The target is the iron-sulfur cluster assembly protein CyaY from Alphaproteobacteria.

Target sequence: MTIDESGFETLAEQWLERLSRALEAASDDIDVELLGGVLTAELEDGRTFVLNKHAPLRQLWLSSPLSGASHFDHAEGSWRSTRGGRDLASTLVEDFARAGIVLDLER

Starting minibinder sequence: SEEDADPPEDYKEELLEWAKENADELTEEERERLQKAKAEKASASKMWRLVALLKVAILRRAREARQ

Computed backbone of the complex, before any changes:
């Protein structure tokens, strides 16, 4: 299912805002900022997650200090891997858990 | 590698063009980081990450200046 550009922008921004709030709730030691369609989450040791909108392909792009680069498109209510890997929520939950942070995206 | 697999290599040229168009908004240190990444032939994945961070830095400075 293909969403249009306006639908992509709305869904992506809503998801990024939800993630930002979840990260703030998960730890006081994460420096989280969402600005200009880019979410950054800097861990206490300086490792930084970057999650950015990529509008030309209607994707979200992740650079994880734990699992590297991944791209996601939106289908049926979720952000799925373009390469058949973990979906976005699972990637973030698992990577933050490896960094000792329990991230709850089900709320 | 997964770091190189998703962004096409010609996307690096778009990122470098953005940097040239926005050079006046970057600090000298930020421009040096871009030049170093280019000289080291950083992957498309590493380059877009750097540019994303620089875009945030520009916007953060603009927000703070607009008090």
């Amino acid at each position: 299912m293909t969403i249009d550009e306006s639908g992509f922008e709305t869904l992506a921004e809503q998801w990024l805002e939800r993630l930002s709030r979840a990260l703030e709730a998960a730890s006081d030691d994460i420096d989280v900022e969402l600005l200009g369609g880019v979410l950054t989450a800097e861990l206490e040791d300086g490792r930084t997650f970057v999650l950015n909108k990529h509008a030309p392909l209607r994707q979200l792009w992740l650079s994880s200090p734990l699992s590297g680069a991944s791209h996601f498109d939106h289908a049926e209510g979720s952000w799925r891997s373009t390469r058949g890997g973990r979906d976005l929520a699972s990637t973030l939950v698992e990577d933050f858990a490896r960094a000792g942070i329990v991230l709850d995206l089900e709320r | 590698s997964e770091e190189d697999a998703d962004p096409p290599e010609d996307y690096k040229e778009e990122l470098l063009e953005w940097a040239k168009e926005n050079a006046d908004e970057l600090t000298e240190e930020e421009r040096e980081r871009l030049q170093k990444a280019k000289a080291e032939k950083a992957s498309a994945s590493k380059m877009w990450r750097l540019v994303a961070l620089l875009k945030v830095a520009i916007l953060r400075r603009a927000r703070e200046a607009r008090q």

All structures and binding effects described here were predicted by computation, and none was measured.

## Variant 1: W48H + V56D

Relative to the starting design, W48H + V56D was expected to reduce affinity sharply. In the binder's fourth helix, W48 had rested on the target's V50, W61, L62 and S63, and V56 on the target's V38. The variant could not be placed reliably. Shrinking an aromatic ring and putting a charge beside a hydrophobic strand residue could each have contributed.

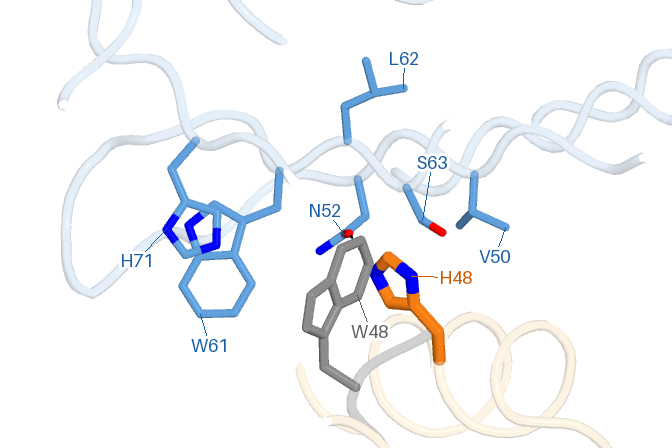
W48H near the target's V50, W61, L62 and S63, with the old side chain in gray, the new one in orange and target residues in blue. Throughout, dashed lines are the polar contacts of just the one model drawn; the discussion ignores those that don't recur across predictions.

## Variant 2: D6P + A52L

The pair D6P + A52L was expected to reduce affinity. In the fourth helix, leucine settled against the target's V50 and N52, which alanine had only grazed. In the first helix, however, proline gave up D6's salt bridge to the target's R83 and merely brushed H71. That loss may have outweighed the added packing.

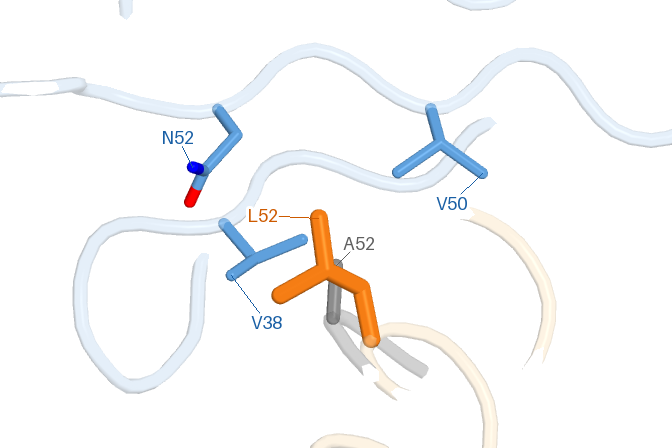
A52L beside the target's V38, V50 and N52.

## Variant 3: R49Y + A52H

With R49Y + A52H, expected affinity fell steeply, and no dependable binding arrangement emerged. The binder's R49 had lain across the target's V50 and S63, hydrogen bonding to S63 and the backbone of T48. Tyrosine may have been unable to reproduce that fit, or histidine may have been too polar for the target's valines near binder position 52.

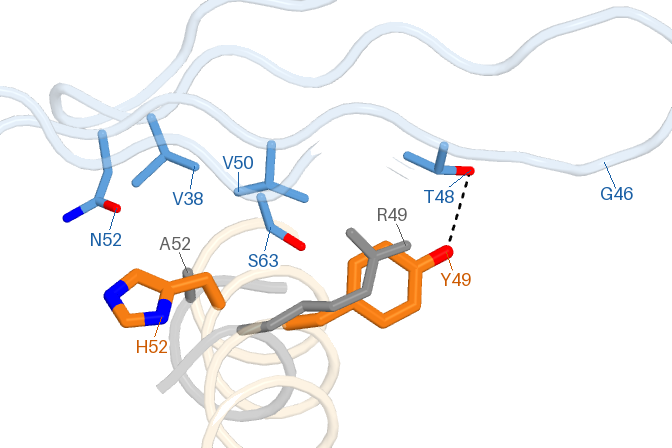
R49Y + A52H with the target's V38, T48, V50, N52 and S63.

## Variant 4: A5G + L59F

A5G + L59F was expected to weaken binding. Glycine made a backbone hydrogen bond with the target's H71, where alanine had only skimmed R83, and phenylalanine leaned on the target's L35 just as leucine had. These contacts do not explain the decline, though glycine's flexibility may have loosened the binder's first helix.

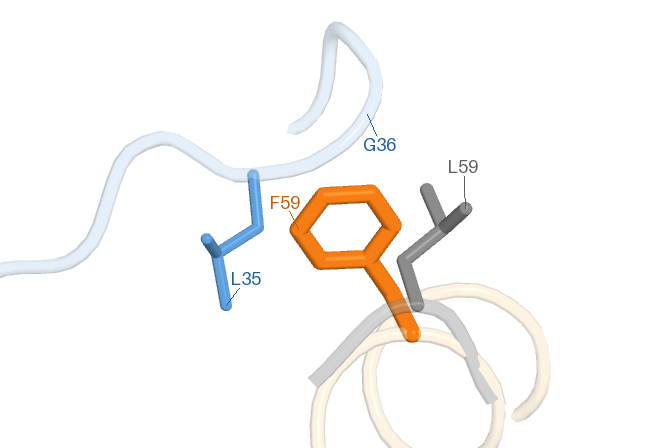
L59F next to the target's L35 and G36.

## Variant 5: R49K + R60F

A large reduction in affinity was expected from R49K + R60F, which left the binding mode uncertain. Lysine kept the charge at binder position 49 but lacked arginine's flat, branched hydrogen-bonding group. Phenylalanine could not replace R60's salt bridge to the target's E33. Either change might have been responsible.

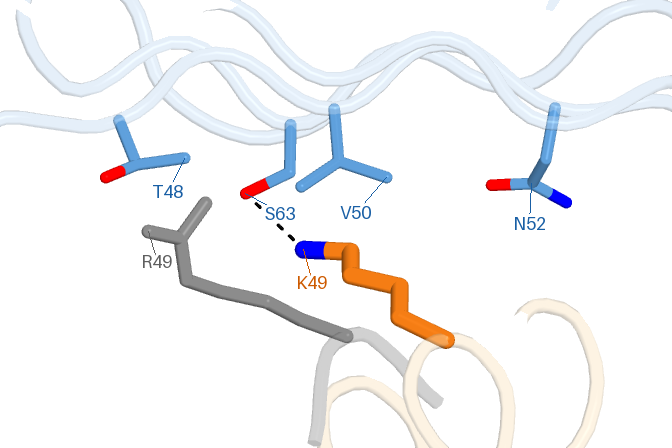
R49K among the target's T48, V50, N52 and S63.

## Variant 6: A44I + A52M

A44I + A52M was expected to enhance affinity greatly, and this variant became the current lead. Methionine packed against the target's V38, V50 and N52, all of which alanine had hardly reached. Isoleucine, also in the fourth helix, added a light touch on the target's W61. The binder's R49 gained a hydrogen bond to the backbone of target S63, while its W48 lost contact with L62.

Methionine's long, flexible side chain seemed well suited to spreading over this partly hydrophobic strand surface, but its contribution was not separated from isoleucine's.

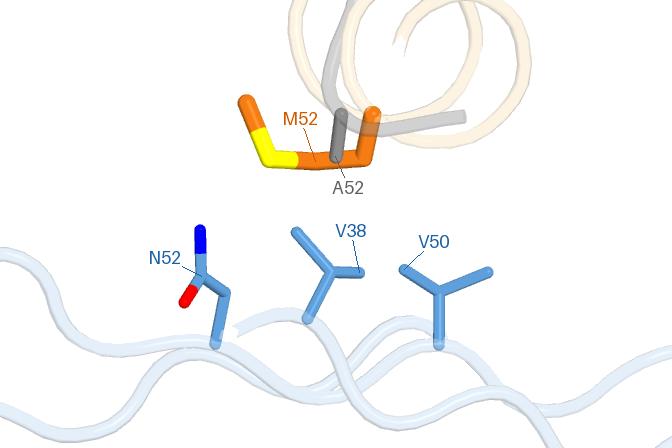
A52M against the target's V38, V50 and N52.

## Variant 7: W48H + R49H

Made on that new lead, W48H + R49H was expected to enhance affinity further and was carried forward. Binder H48 traded tryptophan's broad packing for a hydrogen bond to the target's N52, while staying against W61. Binder H49 kept its contact with the target's V50 and its hydrogen bond to S63, though it lost arginine's bonds to the target backbone. Elsewhere, the binder's P7 packed on H71 and its R63 on L35.

Compact rings that can both pack and hydrogen bond appeared to suit this mixed surface. W48H had also been in variant 1, so that loss probably reflected V56D or the different neighboring residues.

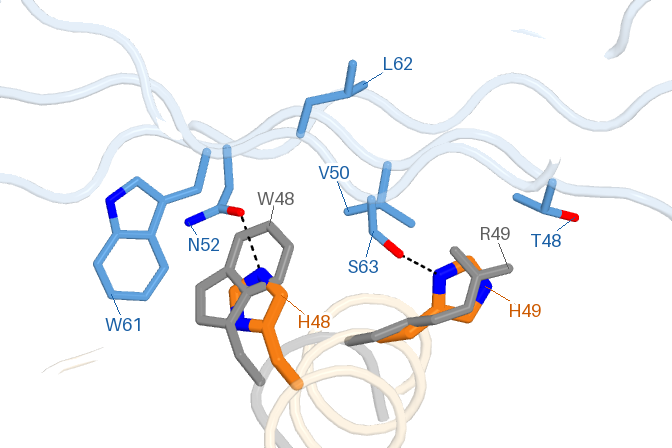
W48H + R49H with the target's T48, V50, N52, W61 and S63.

## Variant 8: L53G

On its own, L53G was expected to reduce affinity drastically. The binder's L53 had covered the target's V50, and without it no reliable complex was predicted. Glycine removed that hydrophobic contact and is also a poor helix former, so both the interface and the fourth helix may have suffered.

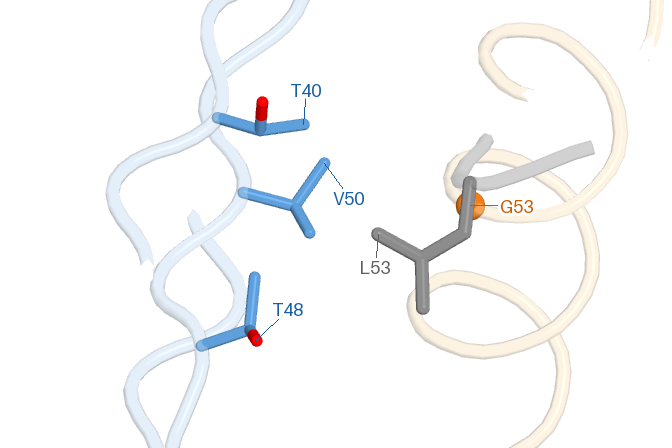
L53G opposite the target's T40, T48 and V50.

## Variant 9: P8F + L59V

Expected affinity dropped heavily with P8F + L59V. In the binder's loop, P8 had sat on the target's L57 and W61, whereas phenylalanine lay against W61 and H71. Valine still reached the target's L35, but the binder shifted. Its P7 came away from W61 and H71, and its R63 lost the salt bridge to E33. The bulky ring may have crowded P7 out, although the shorter side chain at position 59 could also have mattered.

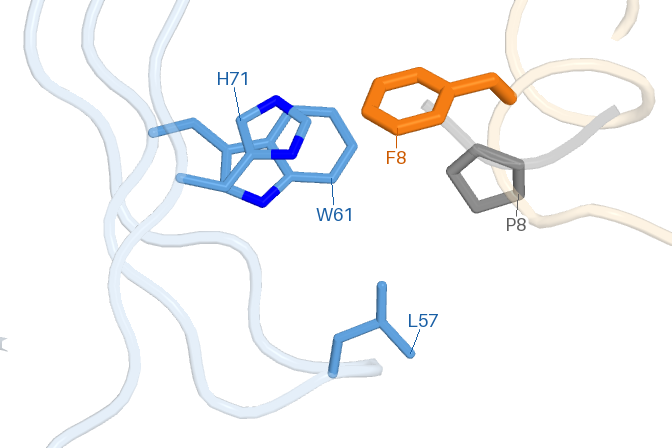
P8F near the target's L57, W61 and H71.

## Variant 10: L53N + V56W

L53N + V56W was expected to reduce affinity by a wide margin, and its position on the target was unresolved. Asparagine put a polar amide where leucine had met the target's V50. Tryptophan introduced a much larger group where valine had fitted against the target's E33, V38 and T40. Lost hydrophobic contact and crowding were both plausible causes.

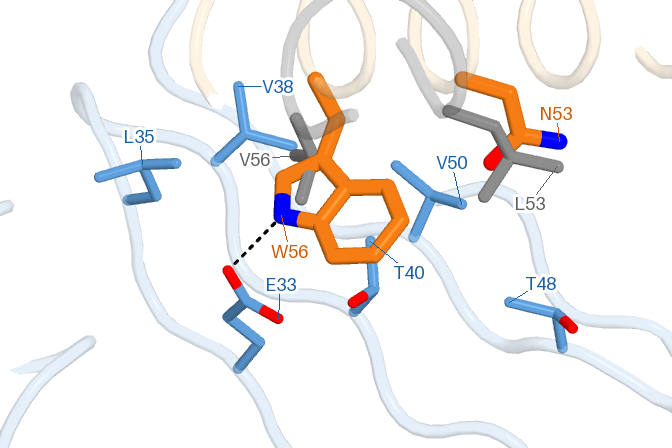
L53N + V56W facing the target's E33, V38, T40 and V50.

## Variant 11: Y11T

The single edit Y11T was expected to cause a major loss of affinity. From the second helix, tyrosine had reached the target's H54 and W61, but threonine held no lasting contact. The binder moved, and its P7 slipped off the target's H71. A large ring at position 11 apparently helped seat this end of the binder.

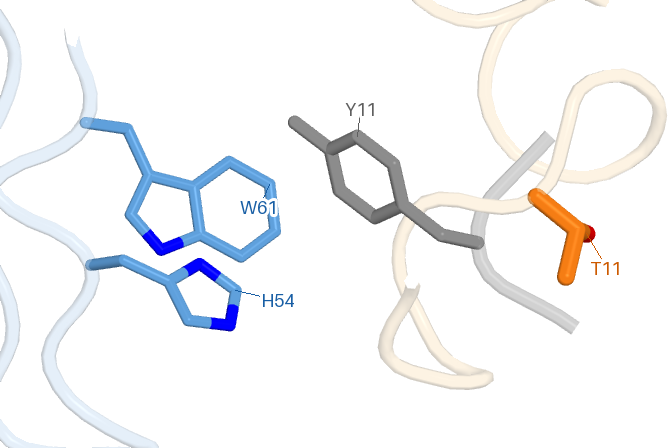
Y11T beside the target's H54 and W61.

## Variant 12: P7Y

P7Y was expected to enhance affinity, making this variant the current lead. Tyrosine retained proline's packing on the target's W61 and H71 and extended it to A69. The binder's D6 also gained a backbone hydrogen bond with H71, while its V56 lost touch with the target's T40. The broad aromatic ring probably covered this patch more fully than proline could.

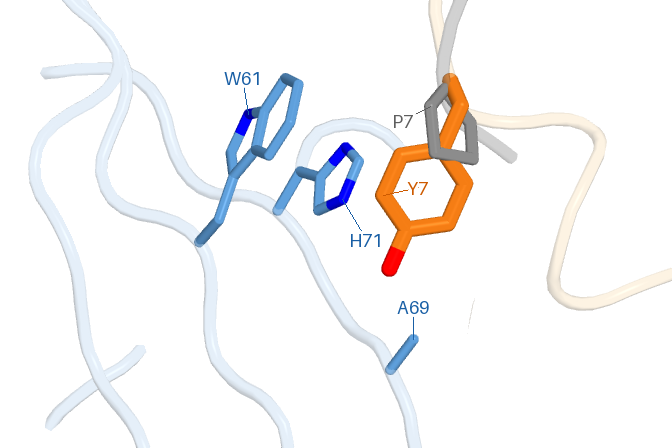
P7Y against the target's W61, A69 and H71.

## Variant 13: D6E + Y7E

For D6E + Y7E, the expectation was reduced affinity. Binder E6 preserved the salt bridge to the target's R83 but not the backbone hydrogen bond with H71. E7 still lay against the target's W61 and H71 but no longer reached A69. The binder's P8 also left W61, although its Y11 picked up H54. Glutamate was probably a poorer partner than tyrosine for the target's rings, but the edits were not tested separately.

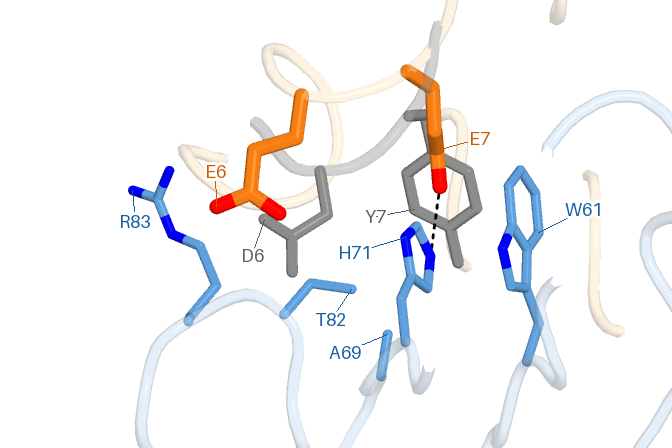
D6E + Y7E with the target's W61, A69, H71 and R83.

## Variant 14: E3Q + L53D

E3Q + L53D was expected to lower affinity. Glutamine lost E3's backbone hydrogen bond with the target's R83 and only brushed S67, A69 and R83. Aspartate gave up leucine's packing on the target's V50, making just glancing contact with T40 and T48. Packing on the target's E33 passed from binder R60 to V56. Uncovering V50 likely contributed, though the contacts do not explain why this variant fared less badly than the one containing L53N.

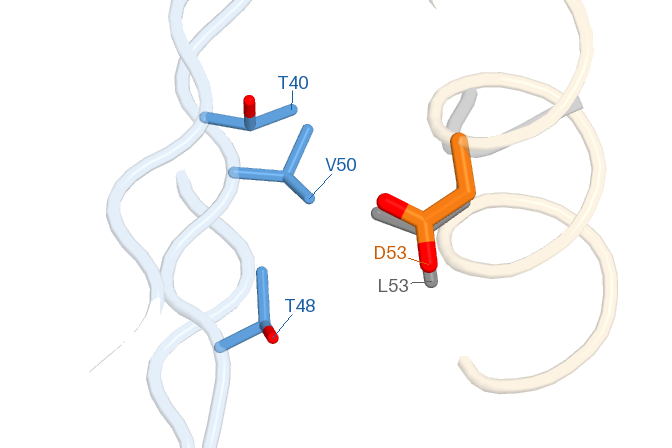
L53D near the target's T40, T48 and V50.

## Variant 15: E2W

E2W was expected to leave affinity essentially unchanged, so it was not kept. Near the binder's N terminus, glutamate had barely reached the target's R83, while tryptophan rested on S67 and G68. These small residues may have offered too little hydrophobic surface for the new contact to matter.

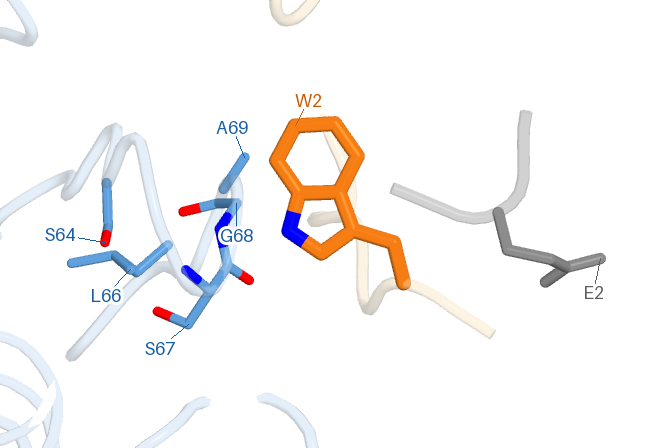
E2W near the target's S67 and G68, with the old binder laid onto the new pose.

## Variant 16: P8L + L53Y

Combining P8L + L53Y was expected to reduce affinity severely and produced no trustworthy placement. Leucine replaced the rigid proline that had nestled against the target's L57 and W61, possibly changing the loop's shape. Tyrosine may have been too bulky for leucine's place on the target's V50. The two effects could not be told apart.

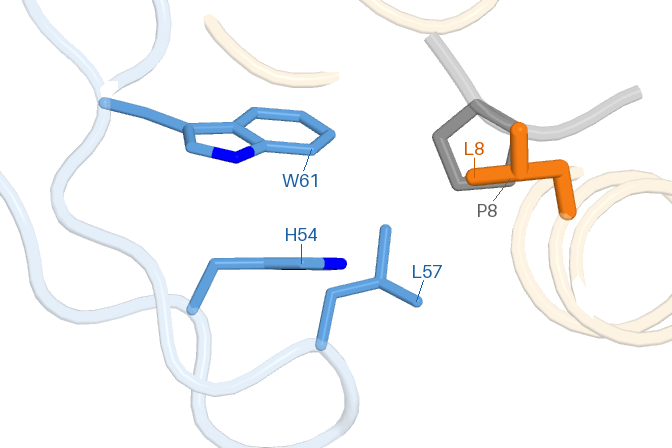
P8L beside the target's H54, L57 and W61.

## Variant 17: E3W + Y7L

E3W + Y7L was expected to reduce affinity. Tryptophan exchanged E3's backbone hydrogen bond with the target's R83 for packing on W61, A69 and H71, the patch that binder Y7 had occupied. Leucine held only W61, and the binder's D6 lost its backbone hydrogen bond with H71. Covering the same patch from another position apparently did not make up for those losses.

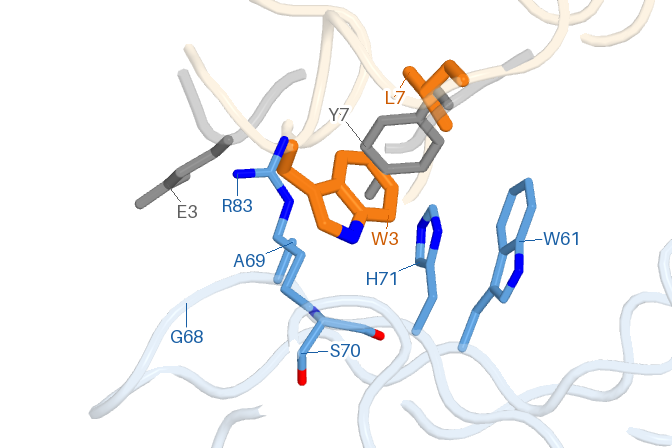
E3W + Y7L with the target's W61, A69, H71 and R83.

## What the target wants

The best design overall was variant 12, which carried P7Y + A44I + W48H + R49H + A52M and was expected to bind far more strongly than the starting design. Its interface was predicted with confidence.

Final sequence: SEEDADYPEDYKEELLEWAKENADELTEEERERLQKAKAEKASISKMHHLVMLLKVAILRRAREARQ

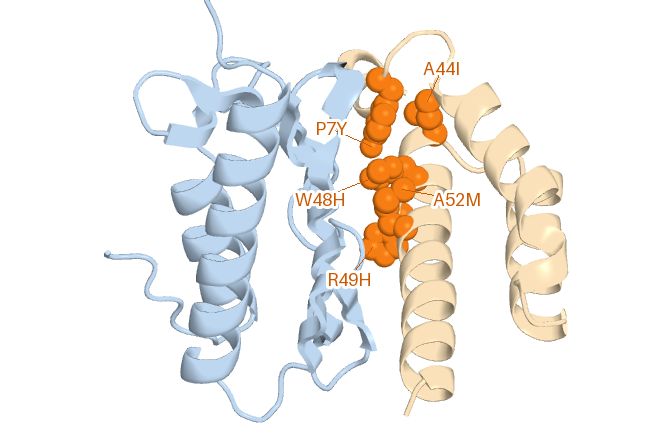
The final complex, with the target in pale blue, the binder in pale orange and side chains that differ from the start as orange spheres.

The predictions favored aromatic binder residues around the target's W61. Tyrosines at positions 7 and 11 had the clearest support, since each position was tested by a single edit. Between them, proline at position 8 met the target's L57 and W61. Nearby, the binder's acidic D6 paired with the target's R83.

Along the fourth helix, the predictions favored moderately sized hydrophobic side chains, with M52, L53 and V56 over the target's V38 and V50, and L59 against its L35. Histidines at binder positions 48 and 49 combined packing with hydrogen bonds to the target's N52 and S63, and arginines at 60 and 63 complemented its E33. The histidines were introduced as a pair, as were M52 and I44, so their individual contributions remained uncertain.

The predictions argued most directly against stripping the side chain from binder position 53 or the ring from position 11. With less certainty, because these edits came in pairs, they also disfavored polar or bulky replacements at 53 and 56, replacing P8, and giving up the salt bridges to the target's R83 and E33.